# An antibody Fv against a DNA repair methyltransferase

The starting design is an antibody Fv, a paired heavy and light variable domain, modelled on the methylated-DNA--[protein]-cysteine S-methyltransferase of Chitinibacteraceae. Every structure and outcome here is a computed prediction, and none has been tested by experiment.

Target sequence: MKMNLPFGAIEVIASENALVRLDFLSGQVVETAPANALLRETQQQLFAYAQNAKFQFDLPLRLDGTVHQLKVWHAIADIPVGATRRYLDIAQQIQSSPRAVGGACGRNPLPIVIPCHRIVAAHGLGGFNANRNGVDWMPIKRWLLAHEGIISKSEL

Starting design: VH: EVQLVESGGGLVQPGGSLRLSCVASGLTFSSYAMSWVRQAPGKGLEWVSAIRGFDGTTYYSDSVKGRFTISRDSSMNTLYLQMDSLRVEDTAVYFCARLVPIGLYLGGGRRYALAYWGQGTLVTVSS VL: QSVVTQPPSVSAAPGQKVTISCSGGSFGDEYVGVSWYQQLPGTAPKLLIYDNGKRPSGIPDRFSGSKSGTSATLDITGLQTGDEADYYCGTSATGDKLGVFGGGTKLTVL

A model of the two together, with the target as the first chain:
């Protein structure tokens, strides 16, 4: 399923009644109709989040990764709207390193829904997940943080 | 704000049936995870049933499985509990509650908390 | 089926601190979250604490929770007469099963 959001276009992929991947796309796309009830619900929840940053996603996810990746993604999922954590904070929480956390964060299969945009560095928005599938992540991360009230909309 | 209002409680004989309703307001979507929780007089809280928001999958405690049916009408923002083959031990205040997602569980499953509660409706099963 | 255990009652004077304990075998799993609910006399339960120690909006910070091993606690500081209630701990519901409540603890403020 392809759809346009205020920051850009995305593709959401489901398998066996769970979401498995969310990819950022270049430019605007011709939207595709959701193929099933899960993708239709996903589209509706993504639109609801775009209208109200406090919207809480309730979607089935299937996460496949190493034990370390799963620990990082679970810790990210616990960060509430309007809050941030530093890479060091997550690393201390799960007994890892900031570099390893950054690597797992960049491999997040479902950005937005697993809110890796809420992890920042001590000085600024943090290290690059600068190109995800050829799309610059930083403008998207800035939009999400501004939408959630963490940074000013003038910083976009 | 979210408001939940239960109705349909009353006195019923053992073996009888009753249908509880819960009308939700202040919600922007019809696909919510919802639950019934009961409290027998002078006793603690017990999970009865839940319905998952995104696909309508239903769950029941062992004490009610096969006798109770949870359902919803998404167009009316209404949750139901059909209670059949009622027993004296089903006597309780029945609360409607909304499950709010609070994080992930093992392998990407969702965790929930009971963040919004109705006032409850009393079901008395007695001859 | 897992069992969640609470003491039946605790008491403390106004202004003091009280700790309500809760235990369960599943609490040792780092992915199991413990929630706490307050039920004032004649009212519906209210969520106080979720995910071991997180507070919903509107819950004052004199309520705090923690989990260690198979044990969880709810701490109430600056105890007020209006805190007299039943307190329930329990596990989170998941996408494939219901949660479990403890038996409840009656707090008396003397």
């Amino acid at each position: 399923m392809k759809m346009n959001l205020p920051f850009g276009a995305i593709e959401v992929i489901a398998s066996e009644n769970a979401l498995v991947r969310l990819d950022f796309l270049s430019g605007q796309v011709v939207e595709t109709a959701p193929a099933n009830a899960l993708l239709r619900e996903t589209q509706q929840q993504l639109f609801a989040y775009a209208q109200n940053a406090k919207f809480q996603f309730d979607l089935p996810l299937r996460l496949d990764g190493t034990v370390h990746q799963l620990k990082v993604w679970h810790a990210i999922a616990d960060i509430p709207v309007g809050a941030t954590r530093r890479y060091l904070d997550i690393a201390q929480q799960i007994q890892s390193s900031p570099r390893a956390v950054g690597g797992a964060c960049g491999r997040n299969p479902l950005p937005i829904v697993i809110p890796c945009h809420r992890i920042v560095a001590a000085h600024g928005l943090g290290g690059f997940n600068a190109n995800r599938n050829g799309v610059d992540w930083m403008p998207i991360k800035r939009w999400l943080l501004a939408h959630e009230g963490i940074i000013s909309k003038s910083e976009l | 704000e979210v408001q939940l209002v239960e109705s349909g409680g009353g006195l019923v004989q053992p073996g009888g049936s009753l249908r509880l309703s819960c009308v939700a307001s202040g919600l922007t979507f019809s696909s919510y995870a919802m639950s019934w929780v009961r409290q027998a007089p002078g006793k603690g809280l017990e999970w009865v049933s839940a319905i998952r928001g995104f696909d309508g999958t239903t769950y029941y405690s062992d004490s009610v499985k096969g006798r109770f049916t949870i359902s919803r009408d998404s167009s009316m923002n209404t949750l139901y509990l059909q209670m059949d083959s009622l027993r004296v031990e089903d006597t309780a205040v029945y609360f409607c509650a909304r499950l709010v997602p609070i994080g992930l569980y093992l392998g990407g499953g969702r965790r929930y908390a009971l963040a919004y509660w109705g006032q409850g409706t009393l079901v008395t099963v007695s001859s | 089926q897992s069992v969640v255990t609470q003491p039946p009652s605790v008491s403390a004077a106004p202004g003091q601190k009280v700790t309500i304990s809760c235990s369960g075998g599943s609490f040792g799993d780092e992915y199991v979250g413990v929630s706490w609910y307050q039920q004032l006399p004649g009212t519906a339960p209210k969520l106080l604490i979720y995910d071991n120690g997180k507070r919903p909006s509107g819950i004052p910070d004199r309520f705090s929770g923690s989990k260690s091993g198979t044990s969880a606690t709810l701490d109430i500081t600056g105890l007020q007469t209006g805190d007299e209630a039943d307190y329930y701990c329990g596990t989170s519901a998941t996408g494939d099963k219901l949660g479990v409540f403890g038996g409840g603890t009656k707090l008396t403020v003397l």

Numbering is sequential along each chain. The Fv sits across a target loop that includes F55 through L61, and reaches helical residues on both sides. On one side, heavy F29 rests against target Q44, A48 and F55, heavy S31 hydrogen-bonds to E41, and heavy F54 lies on P60.

CDR-H3 follows the target loop, with heavy P101 against Q56 and D58, heavy R110 hydrogen-bonded to the F57 backbone, and heavy Y112 to D58. Farther along, heavy L104 meets target L61 and A77, and heavy R111 forms a salt bridge with D78. Light Y31 leans on target H74, light K54 hydrogen-bonds to the D78 backbone, and light D51 lies near D78, acid beside acid.

## 1. Heavy G103A

In the heavy G103A mutant, the predicted bond with the target is weaker than in the starting design. This CDR-H3 glycine only grazes target D78, yet with an added methyl group the Fv finds no reliable placement. The position may lack room for a side chain, or need a backbone shape that glycine adopts most easily. The glycine stays.

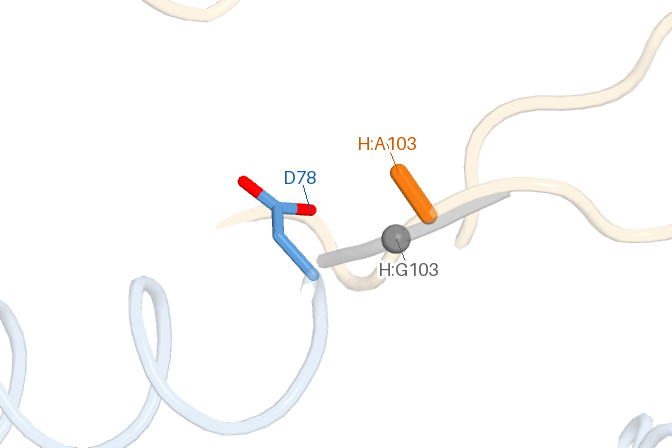
Heavy G103A near target D78, with the old side chain in gray, the new one in orange and target residues in blue. Each close-up shows one of several predicted models, with close polar atoms joined by dashes; some don't hold up in repeat predictions, and the text doesn't count them.

## 2. Heavy G107A

Heavy G107A likely leaves complex formation about unchanged. The CDR-H3 glycine brushes target L61, R62 and L63, whereas alanine makes no lasting contact and the Fv shifts. Heavy Y32, Y105 and L106 settle on target F55, P60 and L63, respectively, while heavy R111 and light K54 release D78 and light Y31 leaves H74. Gains and losses seem to cancel, and the starting design is kept.

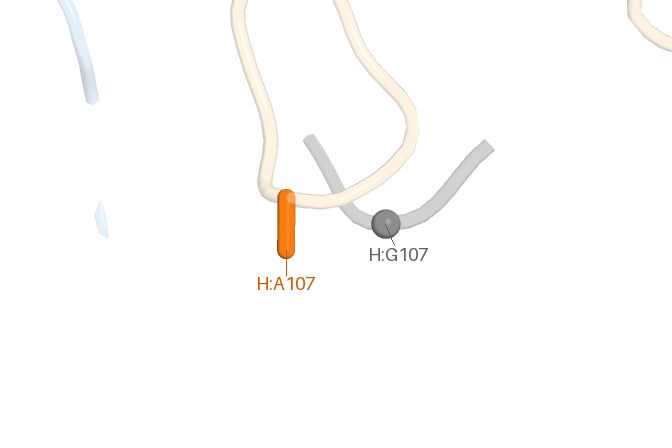
Heavy G107A, with the old binder laid onto the new pose and no target residue near enough to draw.

## 3. Heavy G103F and light Y31F

With heavy G103F and light Y31F, predicted recognition of the target is poorer. One swap puts a ring where glycine skirted target D78, and the other removes the hydroxyl from the CDR-L1 tyrosine on target H74. No dependable pose emerges. The light swap cannot be judged separately, but the result fits the earlier suggestion that heavy 103 tolerates side chains poorly. Neither is kept.

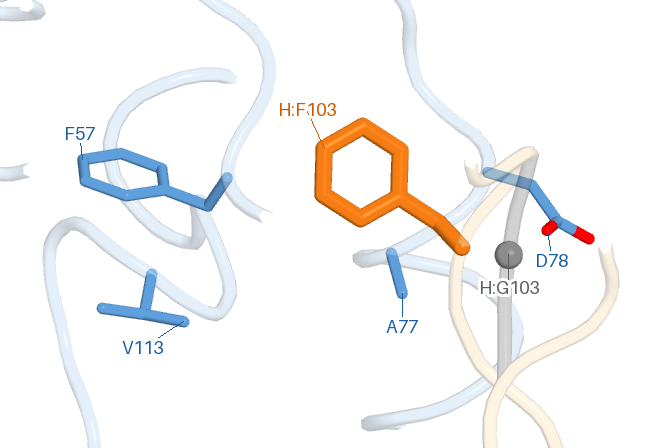
Heavy G103F laid onto the earlier design's pose, with target F57, A77, D78 and V113.

## 4. Heavy F54Y

In the heavy F54Y mutant, the modelled bond with the target is far stronger than in the starting design. In CDR-H2, phenylalanine rests on target P60, while tyrosine also reaches E41, D58 and L59. Its hydroxyl plausibly suits this acidic border while the ring keeps covering the proline, although no new hydrogen bond is evident.

Elsewhere, heavy F29 trades target A48 for E41 and Q45, heavy L104 gains I114, and light K54 loses its hydrogen bond to the D78 backbone. This mutant becomes the best design so far.

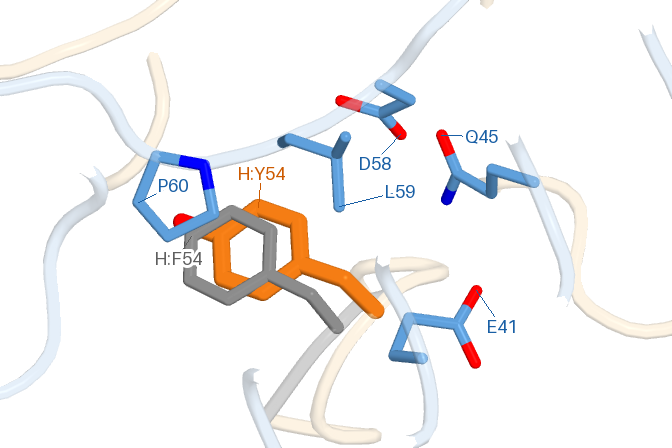
Heavy F54Y with target E41, Q45, D58, L59 and P60.

## 5. Heavy R110W and light D51N

Together, heavy R110W and light D51N likely favor complex formation. In the best design so far, the CDR-H3 arginine only skims target F57, D58, L59 and L61. Tryptophan packs against L61 and hydrogen-bonds to the L59 backbone, as befits a broad ring with its own donor. In CDR-L2, asparagine removes a negative charge beside target D78 and should ease repulsion.

Heavy Y54 loses target E41, and light K54 loses a salt bridge with D78. Either swap could supply the net gain, and both are carried forward.

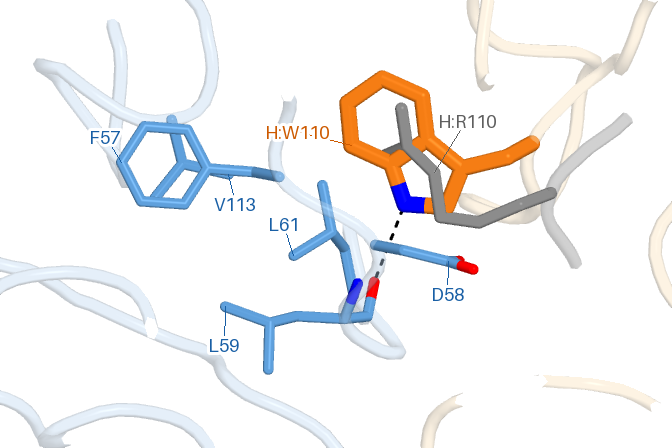
Heavy R110W with target F57, D58, L59, L61 and V113.

## 6. Heavy R98G

With heavy R98G, predicted recognition is far poorer, and the Fv has no convincing position on the target. The arginine makes only glancing contact with target Q56, too little to explain the loss. It stands at the base of CDR-H3, where arginine often braces the loop, so glycine may loosen the whole binding surface. The arginine is retained.

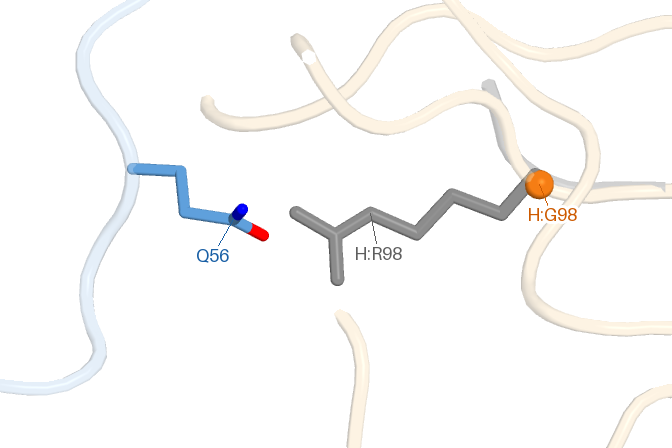
Heavy R98G laid onto the earlier design's pose, with target Q56.

## 7. Heavy S31Y and Y54E

In the mutant with heavy S31Y and Y54E, the computed bond is far weaker than in the best design so far. The small CDR-H1 serine that hydrogen-bonds to target E41 becomes bulky, and the ring covering target D58, L59 and P60 becomes an acid. No reliable pose remains. Crowding at heavy 31 and repulsion of the glutamate by target E41 and D58 are both plausible, and both swaps are dropped.

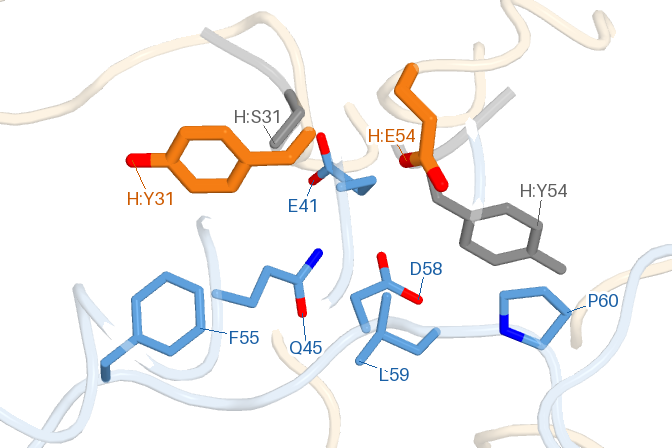
Heavy Y54E and S31Y laid onto the earlier design's pose, with target E41, Q45, F55, D58, L59 and P60.

## 8. Heavy Y112K

Heavy Y112K likely favors complex formation. The CDR-H3 tyrosine packs against target D58 and hydrogen-bonds to it. Lysine preserves the packing and forms a salt bridge, so charge complementarity probably explains the gain. Heavy W110 also closes on D58 and heavy Y54 regains E41, although heavy L104 and R111 lose hydrogen bonds to target H74. The lysine joins the best design so far.

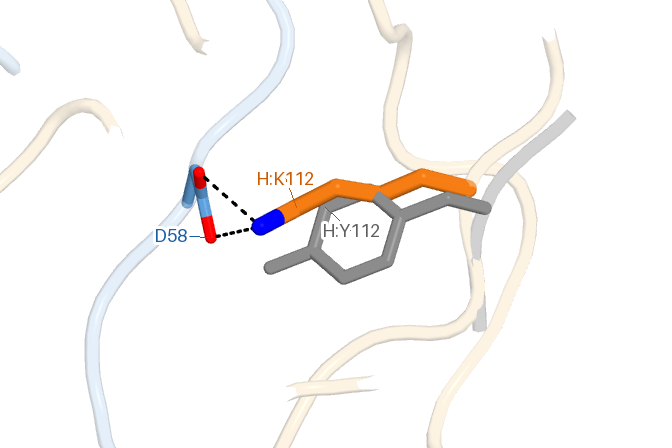
Heavy Y112K with target D58.

## 9. Heavy W110L

With heavy W110L, modelled recognition is far poorer. Tryptophan spans target D58, L61 and A77 and hydrogen-bonds to the L59 backbone. Leucine, smaller and without a side-chain donor, keeps only D58. Heavy Y54 and K112 also stop packing on D58, and the backbone hydrogen bond between heavy G108 and target L61 disappears. Hydrophobicity alone seems insufficient here, and the tryptophan, which appears to steady its neighbors, stays.

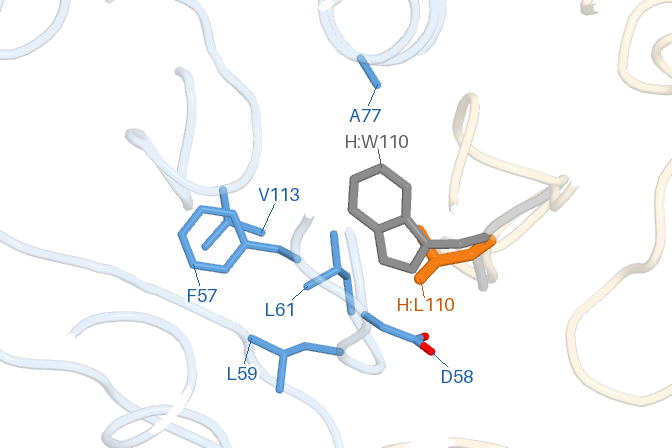
Heavy W110L with target F57, D58, L59, L61, A77 and V113.

## 10. Heavy L104Q

In the heavy L104Q mutant, the predicted bond is far weaker than in the best design so far. This CDR-H3 leucine nestles among target L61, H74, A77 and I114, while glutamine leaves them and merely grazes D78. A polar amide is probably a poor match for this largely nonpolar patch. Heavy Y105 picks up packing and a backbone hydrogen bond at target L61, but heavy F29 loses Q44, Q45 and F55. The leucine is kept.

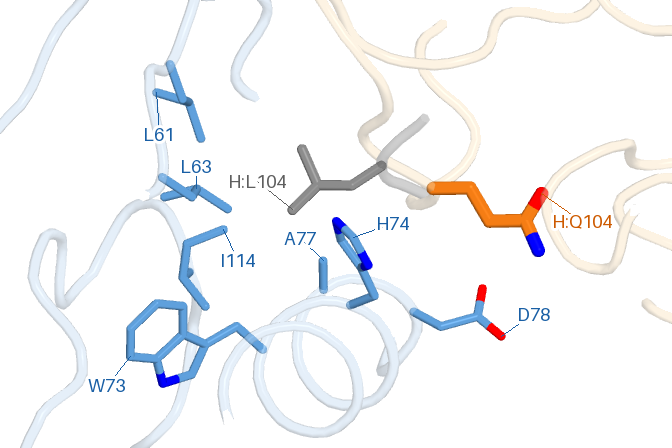
Heavy L104Q with target L61, L63, W73, H74, A77, D78 and I114.

## 11. Heavy R111H

Heavy R111H likely disfavors complex formation. The CDR-H3 arginine forms a salt bridge with target D78, whereas histidine, shorter and mostly neutral, holds no steady contact. Heavy S31 gains a hydrogen bond to target E41, but heavy F29 comes away from Q44, Q45 and F55. Both reach and charge may matter at heavy 111, which remains arginine.

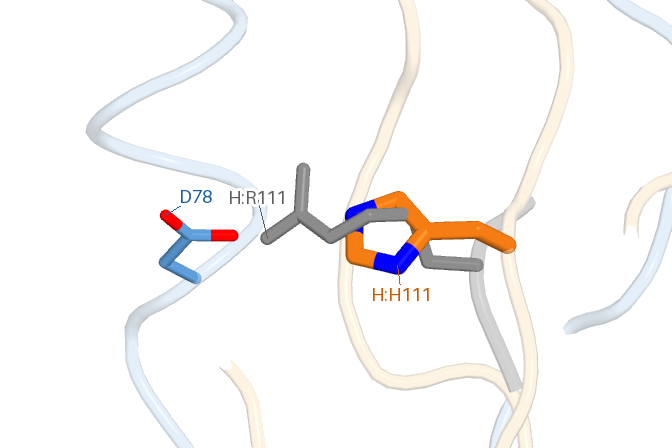
Heavy R111H with target D78.

## 12. Heavy R52F and light A93F

With heavy R52F in CDR-H2 and light A93F in CDR-L3, predicted recognition is poorer. Neither position touches the target consistently before or after, so direct contacts offer no explanation. The rings may disturb nearby loops: heavy Y54 and W110 stop packing on target D58 and heavy F29 leaves Q45, though heavy Y54 gains L38 and heavy S31 bonds to E41. Neither swap is adopted.

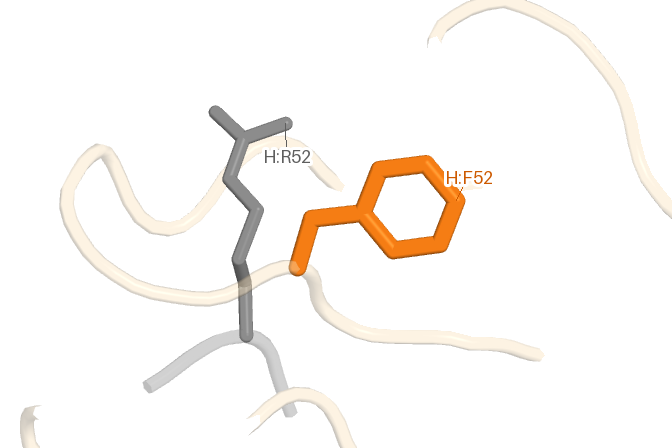
Heavy R52F, with no target residue near enough to draw.

## 13. Heavy R52F, Y54F and K112Y, and light A93V

In the mutant with heavy R52F, Y54F and K112Y and light A93V, the computed bond is far weaker than in the best design so far. Heavy 52 and light 93 still make no steady contact. Heavy F54 keeps target E41 and P60 but exchanges D58 for A37 and L38, and heavy Y112 scarcely reaches D58, so the salt bridge is gone.

Heavy P101 loses target Q56 and heavy G108 its backbone bond to L61, while heavy V100 gains Q56 and heavy W110 gains V113. Undoing two earlier gains probably contributes, although no single swap can be blamed. All are discarded.

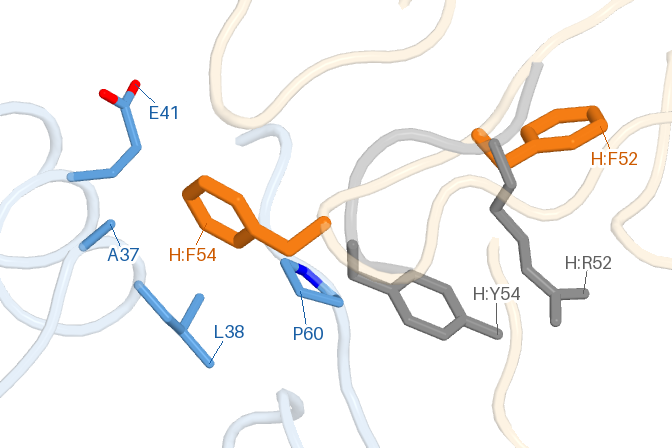
Heavy Y54F and R52F, with the old binder laid onto the new pose and target A37, L38, E41 and P60.

## 14. Heavy Y32W and I102V, and light Y50W and N51G

Combined, heavy Y32W and I102V and light Y50W and N51G likely disfavor complex formation. In CDR-H1, heavy Y32 rests on target F55, a contact the larger tryptophan fails to hold. The other changes are marginal: heavy 102 grazes target D78 but no longer A77, the framework residue light 50 brushes D78 in place of P80, and light 51 loses its faint touch on D78.

Heavy S31 gains a hydrogen bond to target E41 and light K54 a salt bridge with D78, but heavy P101 and K112 lose packing on Q56 and D58, respectively. Lost packing along the target loop may outweigh the polar gains. None of the swaps is kept.

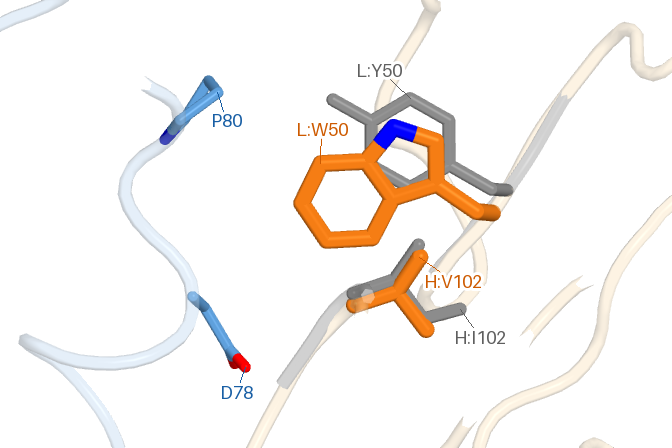
Heavy I102V and light Y50W with target D78 and P80.

## 15. Heavy V100I, I102T, L106P and G109R

With heavy V100I, I102T, L106P and G109R, all in CDR-H3, predicted recognition is better. Heavy I100 packs against target Q56, which the shorter valine only brushes. Heavy T102 and P106 stay as peripheral as their predecessors, near target A77 and D78 and near H74, respectively, and heavy R109 newly grazes P60.

Heavy F29 releases target Q44, Q45 and F55, while heavy S31 takes up Q45 and F55 and hydrogen-bonds to E41. Closer packing or a loop stiffened by proline could help, but the swaps are not separated. All are carried forward.

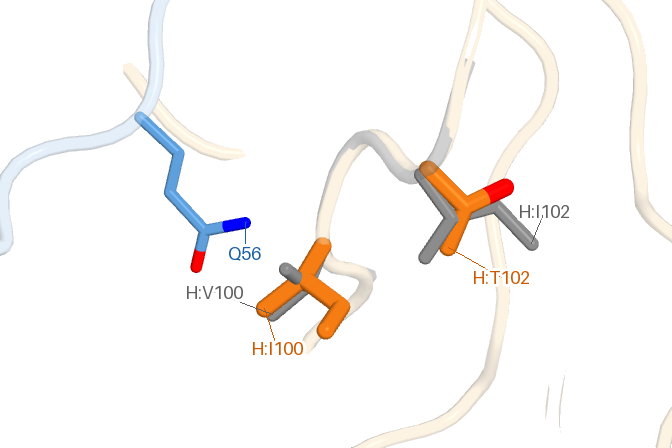
Heavy I102T and V100I with target Q56.

## The final design

The mutant from the last trial is the best overall, predicted to bind far better than the starting design and with a well-defined interface. It carries heavy F54Y, V100I, I102T, L106P, G109R, R110W and Y112K, and light D51N.

Final design: VH: EVQLVESGGGLVQPGGSLRLSCVASGLTFSSYAMSWVRQAPGKGLEWVSAIRGYDGTTYYSDSVKGRFTISRDSSMNTLYLQMDSLRVEDTAVYFCARLIPTGLYPGGRWRKALAYWGQGTLVTVSS VL: QSVVTQPPSVSAAPGQKVTISCSGGSFGDEYVGVSWYQQLPGTAPKLLIYNNGKRPSGIPDRFSGSKSGTSATLDITGLQTGDEADYYCGTSATGDKLGVFGGGTKLTVL

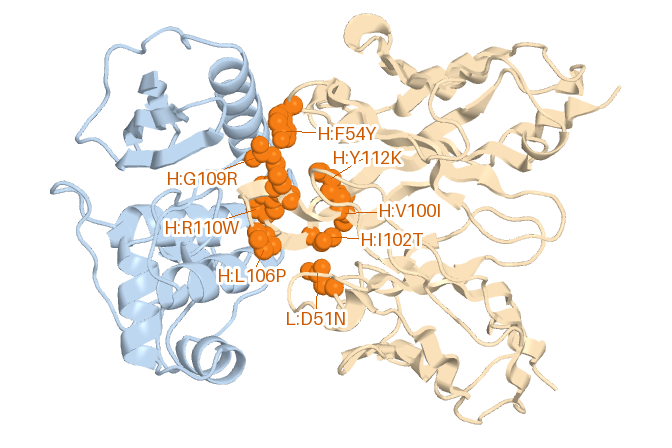
The whole final complex, with the target in pale blue, the binder in pale orange and side chains that differ from the start as orange spheres.

## What the target wants from a binder

The predictions favor a binder that covers the target loop from F55 to L61 and meets the flanking acids with suitable partners. They favor tyrosine at heavy 54 over target P60, tryptophan at heavy 110 to cover L61 and bond to the L59 backbone, and nonpolar leucine at heavy 104 among L61, H74, A77 and I114. Long cations, heavy K112 and R111, suit target D58 and D78.

Support is less direct for a small hydrogen-bonding residue at heavy 31 beside target E41, tyrosine at heavy 32 on F55, isoleucine at heavy 100 on Q56, and a neutral residue at light 51 near D78, since these were changed only alongside other positions.

The predictions disfavor a smaller aliphatic residue at heavy 110, a polar one at heavy 104, loss of the charge at heavy 111 and, more tentatively, acids facing the target's acids. They also favor preserving heavy G103 and R98, which hardly touch the target but may give CDR-H3 the shape it needs.